# Minibinder design against an Alphaproteobacteria thioesterase superfamily protein

The target was a thioesterase superfamily protein from Alphaproteobacteria.

Target sequence: MTDDLLEETLLPVPDGYEQMNWSRGFGRQIGPLYERQGEGQAYSRAFRVEEHHTNGMGNCHGGMLMAFADTAFGHAVTVAHHRYWVTVRLLTDFVSAAHLGDWVEGSAEITGEEDGFITVSGKIWVGERTVMTGSGVFKALGERP

Starting binder sequence: SREGYNPIIRLLEDAAEEARRQGKTKAERTFRRIVLYAKSFRDRGPDEEAKALFARAIKVLRRYGFPDFADELAEESKAMGF

Structure prediction before any mutation:
Amino acid sequence: MTDDLLEETLLPVPDGYEQMNWSRGFGRQIGPLYERQGEGQAYSRAFRVEEHHTNGMGNCHGGMLMAFADTAFGHAVTVAHHRYWVTVRLLTDFVSAAHLGDWVEGSAEITGEEDGFITVSGKIWVGERTVMTGSGVFKALGERP
Amino acid sequence: SREGYNPIIRLLEDAAEEARRQGKTKAERTFRRIVLYAKSFRDRGPDEEAKALFARAIKVLRRYGFPDFADELAEESKAMGF
């Protein structure tokens, strides 16, 4: 997130979420993003749909949801293995819209591992409404510090 | 009521225009973001998020130096049952 894009928090950040401190690159441009650690390997990532996320008609752009899915689903690798990773495949179904002002959450679980390739099953939601379901394949790289 | 949002939206649009006239760019941008959220909640809900937004907007209006608009928003929000 850049300071020029979001200067005031207008809606509360749900309990347990902390803003991700991304200073550069695409992650900064699509932010602010948030993360919450649960018990064990449980986690979620989130964002508030802002104007710069929308298609200009008040709905979150499908490309933004894909970008969010990439980081939200891939994070399962980080949580489980503490390793860097790259995306090999990201397959999603857009089930419903996310709207301006929605608190969008996402998470994934590991479903398989072979030769450094890690498969996940993921979901993106607003409250009880499913926005996106999907699966991913990630290639684990070097260990994180 | 969805129509009860319209006076609040107009009030916030007026505040944004006054901020623009005063050259308060950060205030104007913030108030216009609030307008966009309010329209989204008017069109689809949820009212609970709108209540939180308006409570925050009252504080933001006061902090940026628009206390008359803040007072008006408090009155309109109360009239909606917020």

All structures and effects on binding described here came from computation, and none was measured.

1. R63Q replaced an arginine on helix 3 of the binder that formed a salt bridge with target E8. When the mutation was modeled, the complex was about as stable as with the starting design, which remained the baseline. The shorter, neutral Q63 made no lasting contact with the target. This suggested that the bridge, as arginine made it, added little, as can happen when water competes for both charges.

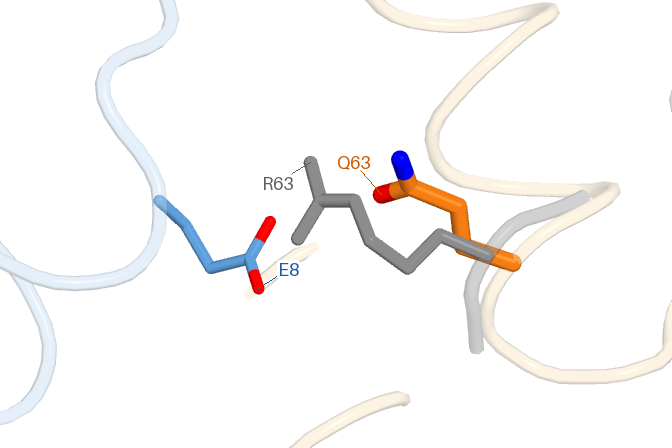
Close-up of R63Q and target E8, with the binder's old side chain in gray, its new one in orange and the target residue in blue. Throughout, dashed lines are the polar contacts of just the one model drawn; only those that persist from model to model count as bonds in the text.

2. L36V and L53I were made together. Binder L36, on helix 2, rested against target E51, and L53, on helix 3, lay against target L11. The predicted effect of this variant was to reduce binding relative to the baseline, and it was dropped. No reliable bound arrangement emerged, so the new contacts were unknown. Valine and isoleucine branch at the beta carbon and generally suit helices less well than leucine, which may have mattered, but the two effects could not be separated.

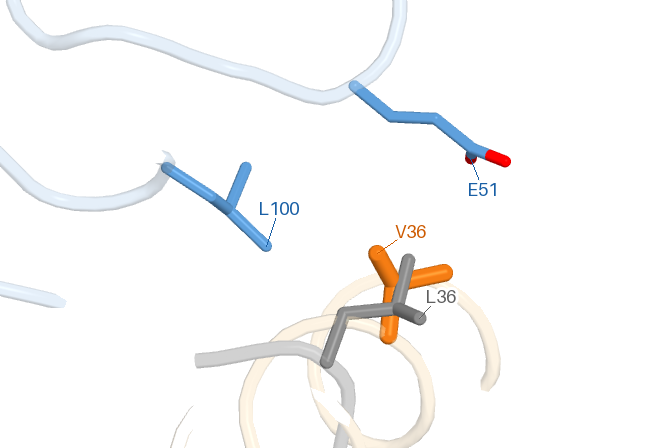
Close-up of binder mutation L36V with target E51 and L100.

3. I34W and R56Y put aromatic rings on helices 2 and 3. Both original residues touched target L10, and R56 also formed a salt bridge with target E8 and a hydrogen bond to the backbone of target T9. Following these mutations, the target was expected to be bound far worse than by the baseline, and neither was kept. The binder could not be placed on the target with confidence. Two bulky rings may have crowded L10, or the loss of arginine's polar contacts may have contributed, but neither mutation could be singled out.

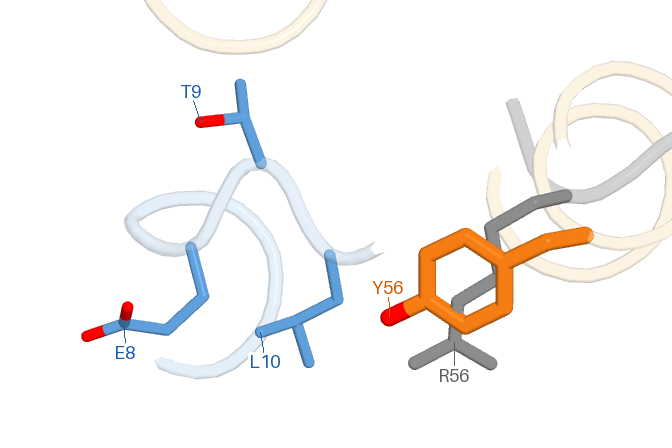
Close-up of binder mutation R56Y with target E8, T9 and L10.

4. R44K changed a helix 2 arginine that lay against target H99, hydrogen-bonded to the backbone of target L100 and formed a salt bridge with target D102. In the model, the stability of the complex was essentially unaffected, and the baseline stood. K44 retained only the contact with H99, despite keeping the positive charge. The polar contacts of R44 therefore seemed to contribute little on balance.

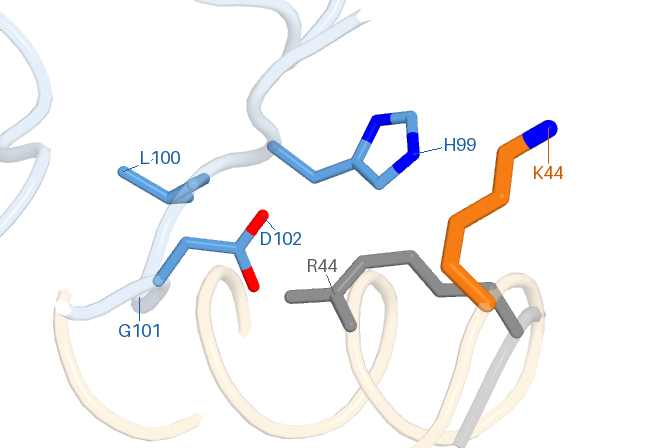
Close-up of binder mutation R44K with target H99, L100, G101 and D102.

5. R63K exchanged the helix 3 arginine paired with target E8 for lysine. What this variant did to predicted binding was improve it, and it became the baseline. K63 kept the salt bridge and also packed against E8. Elsewhere, binder Y37 gained packing against target E50, while binder E49 lost its bridge to target R48 and binder L53 drew away from target L11. The slimmer lysine may have fitted along the glutamate better than arginine did, although the shifts elsewhere could also have played a part.

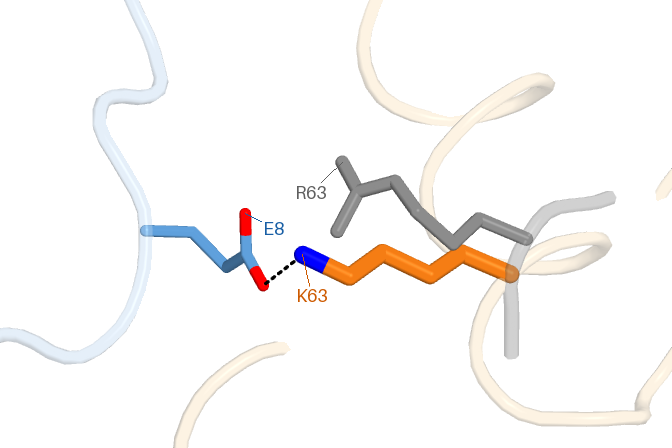
Close-up of binder mutation R63K with target E8.

6. K63N put a short, neutral amide in place of the lysine that both packed against and bridged to target E8. When it was modeled, the complex was greatly destabilized, so K63 stayed. N63 had no persistent target contact, and binder Y64 no longer packed against E8. The shifts at binder Y37, E49 and L53 seen in variant 5 were also reversed. Asparagine was probably too short to reach E8. Since glutamine had matched arginine without a bridge, the loss seemed to reflect lysine's particular fit more than charge alone, perhaps compounded by asparagine's poor suitability for helices.

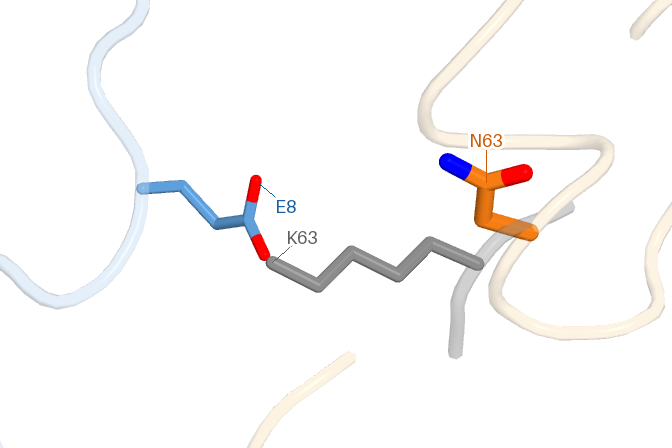
Close-up of binder mutation K63N with target E8.

7. L36I altered the helix 2 leucine that, in this baseline, touched target E51 and L100. The variant reduced computed binding and was set aside. I36 touched the same residues, but contacts moved elsewhere. Binder K26 traded packing against target E7 for hydrogen bonds to the backbone of target D3 and L6, and binder R33 gained a bridge to E7. Binder Y37 and F41 lost their packing against target E50 and L11, respectively. Branching closer to the backbone may have nudged helix 2, costing more in aromatic packing than the new polar contacts returned.

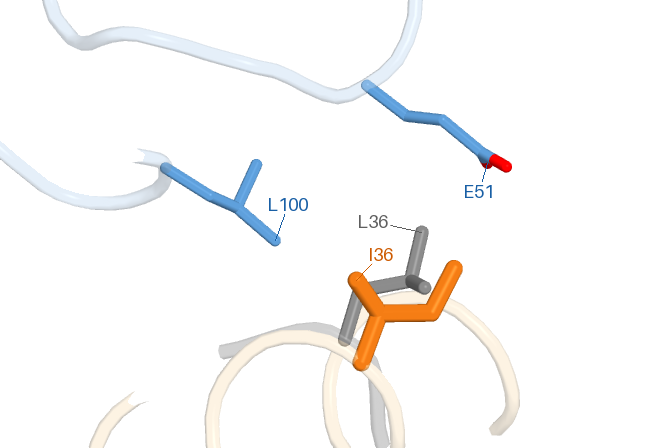
Close-up of binder mutation L36I with target E51 and L100.

8. Y64H replaced a helix 3 tyrosine that hydrogen-bonded to target E8 and lay against it. After this mutation, the target was predicted to be bound less well than by the baseline, and tyrosine was retained. H64 kept both kinds of contact, and binder L53 regained target L11. However, binder R29 lost a bridge to target E7, and binder T30 and Y37 lost packing against target E8 and E50, respectively. The contacts at position 64 did not explain the result, although the shorter histidine may have held E8 in a position less suited to its neighbors.

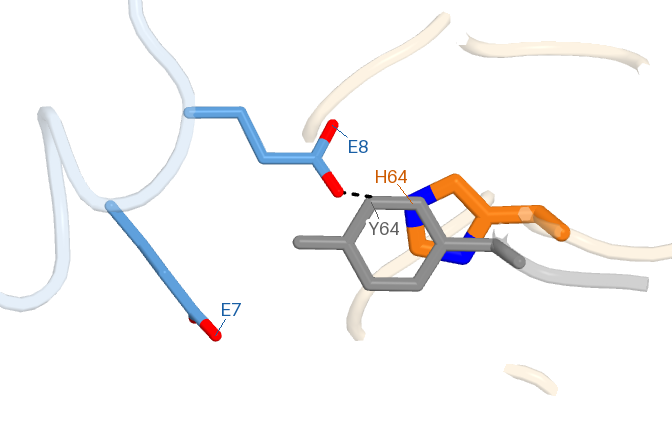
Close-up of binder mutation Y64H with target E7 and E8.

9. R44W placed a large aromatic side chain where the helix 2 arginine engaged target H99, L100 and D102. The modeled complex was about as stable as before, and the mutation was not carried forward. Like lysine, W44 kept only the contact with H99. Binder E49 regained its bridge to target R48, binder K26 moved from target E7 to the D3 backbone, and binder Y37 lost packing against target E50. Position 44 appeared tolerant, perhaps because all three side chains could lie against H99.

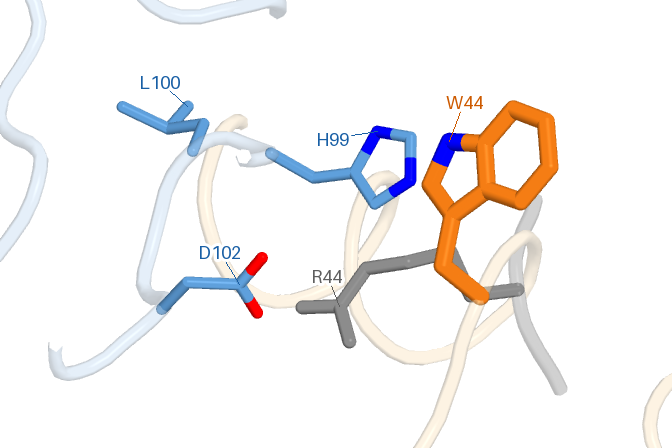
Close-up of binder mutation R44W with target H99, L100 and D102.

10. I34D and L53V were combined. Binder I34, on helix 2, packed against target L10, while L53, on helix 3, only grazed target L10 and L11. Relative to the baseline, the variant sharply reduced predicted binding and was discarded. Its position on the target was too uncertain for contacts to be assigned. Placing a charged aspartate against the nonpolar L10 was a plausible cause, because burying an unpaired charge is costly, but a contribution from the smaller V53 could not be excluded.

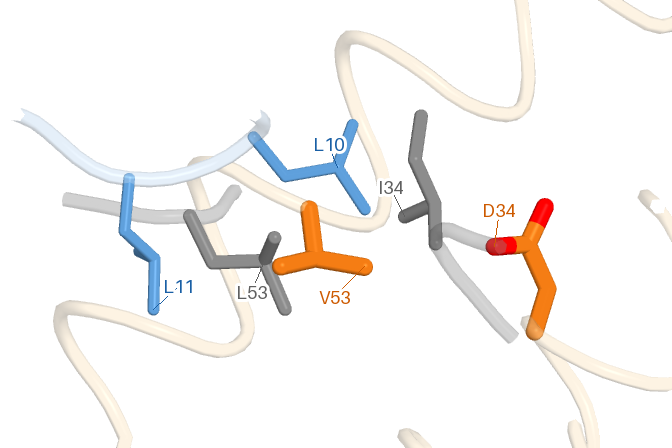
Close-up of binder mutations L53V and I34D with target L10 and L11.

11. F41W enlarged the helix 2 ring that rested on target L11. With this mutation, the target was expected to be held more weakly than by the baseline, so F41 stayed. W41 touched L11 and also target G101, with no changes elsewhere. The contacts offered no clear explanation, though the larger ring may have fitted awkwardly between the two target loops.

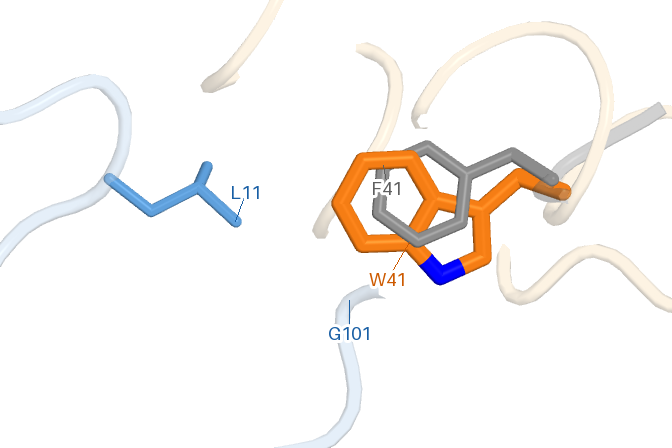
Close-up of binder mutation F41W with target L11 and G101.

12. V60L lengthened a helix 3 side chain that only just reached target E8. When it was modeled, the complex was stabilized, and V60L joined R63K in the baseline. L60 packed against E8, while binder K63 gave up its own packing there but kept the salt bridge. Leucine's extra reach probably let it cover the nonpolar stem of the glutamate, and its greater preference for helices may also have helped.

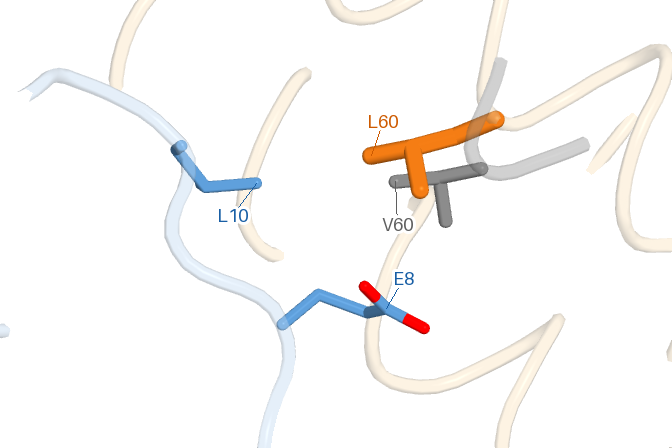
Close-up of binder mutation V60L with target E8 and L10.

13. Q22E added a negative charge on helix 1, at a position with no regular contact with the target. The variant did essentially nothing to computed binding and was not adopted. E22 did not engage the target either, and was probably too far from its acidic residues for repulsion to matter.

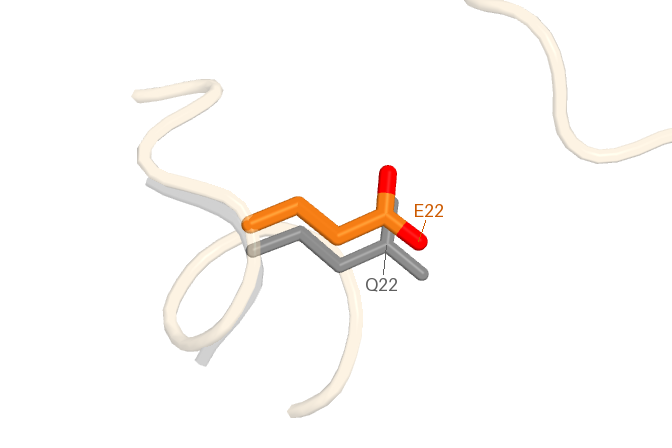
Close-up of binder mutation Q22E, with no target residue near enough to be drawn.

14. P46K and A52I were introduced together. Binder P46 lay in the loop between helices 2 and 3 without a settled target contact, and A52, on helix 3, only brushed target L11. Following these mutations, the target was predicted to be bound better than by the baseline, and both were carried forward. I52 packed against L11, K46 remained free of the target, and binder R44 came close to the like-charged target R129. Fuller hydrophobic coverage of L11 was a plausible reason, but neither mutation was tried alone, and lysine could have acted through loop shape or overall charge.

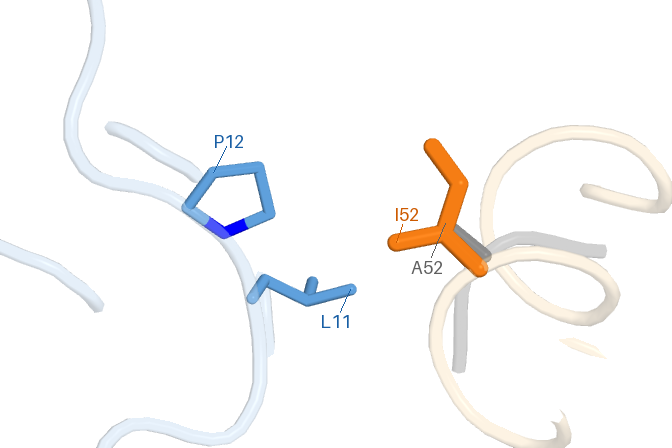
Close-up of binder mutation A52I with target L11 and P12.

15. R56K replaced the helix 3 arginine that bridged to target E8, hydrogen-bonded to the target T9 backbone and touched target L10. Modeling left the stability of the complex about the same, and R56 was retained. K56 kept only the contact with L10. The polar contacts thus seemed dispensable, possibly because binder K63 and Y64 were already available to pair with E8.

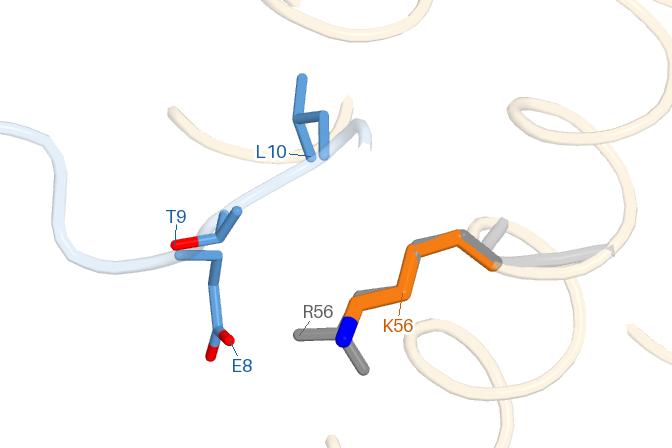
Close-up of binder mutation R56K with target E8, T9 and L10.

16. R29K changed a helix 2 arginine that formed salt bridges with target D4 and E7. The variant had essentially no effect on predicted binding, and the baseline was unchanged. K29 made no sustained target contact. These bridges near the target's N terminus were probably worth little, although lysine may have preserved a looser attraction to this acidic stretch.

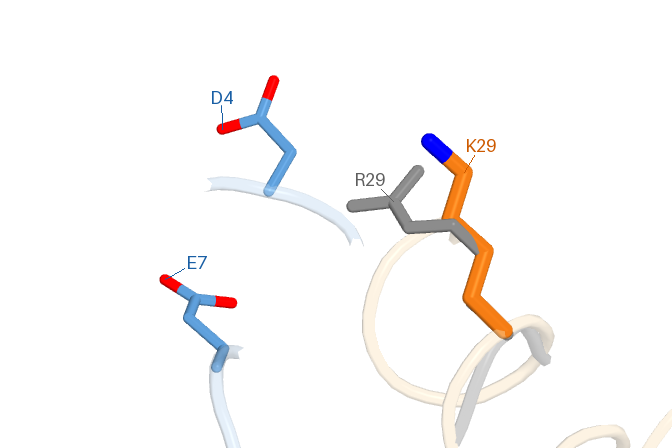
Close-up of binder mutation R29K with target D4 and E7.

The best design overall was variant 14, which carried P46K, A52I, V60L and R63K. It was predicted to bind far better than the starting design, and its interface was modeled with confidence.

Final binder sequence: SREGYNPIIRLLEDAAEEARRQGKTKAERTFRRIVLYAKSFRDRGKDEEAKILFARAIKLLRKYGFPDFADELAEESKAMGF

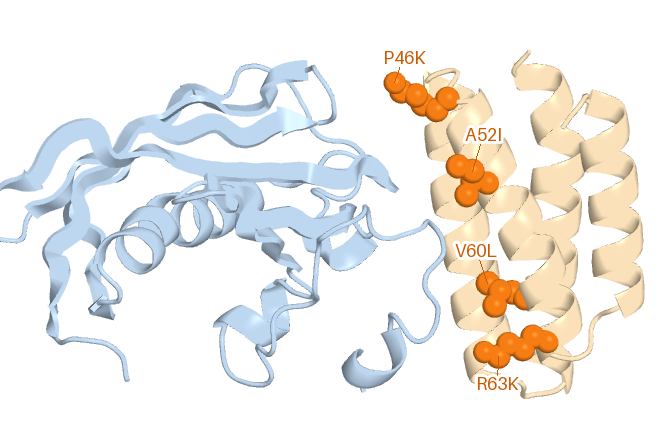
The whole final complex, with the target in pale blue, the binder in pale orange and the side chains that differ from the start as orange spheres.

The predictions favored a binder whose helices 2 and 3 covered the target loop around E8, L10 and L11 and reached across to target E50 and L100. Around E8, they favored lysine at binder position 63, leucine at 60 and tyrosine at 64, combining charge pairing, packing and hydrogen bonding. The two target leucines were met by nonpolar binder residues, with I34 on L10 and with F41 and I52 on L11, although I52 was assessed only alongside K46. Binder L36 lay against target E51 and L100. Binder R33 and Y37 linked target L10 and E50, and binder S40 hydrogen-bonded to the L100 backbone, but these three were never varied.

The predictions disfavored asparagine at binder position 63, isoleucine at 36, tryptophan at 41 and histidine at 64, as well as the pair L36V and L53I. They strongly disfavored both pairs that put bulk or negative charge beside target L10. Changes that removed the salt bridges of binder R29, R44 or R56 one at a time cost little. Overall, the models favored closely fitting side chains around target E8, L10 and L11 more than they favored salt bridges as such.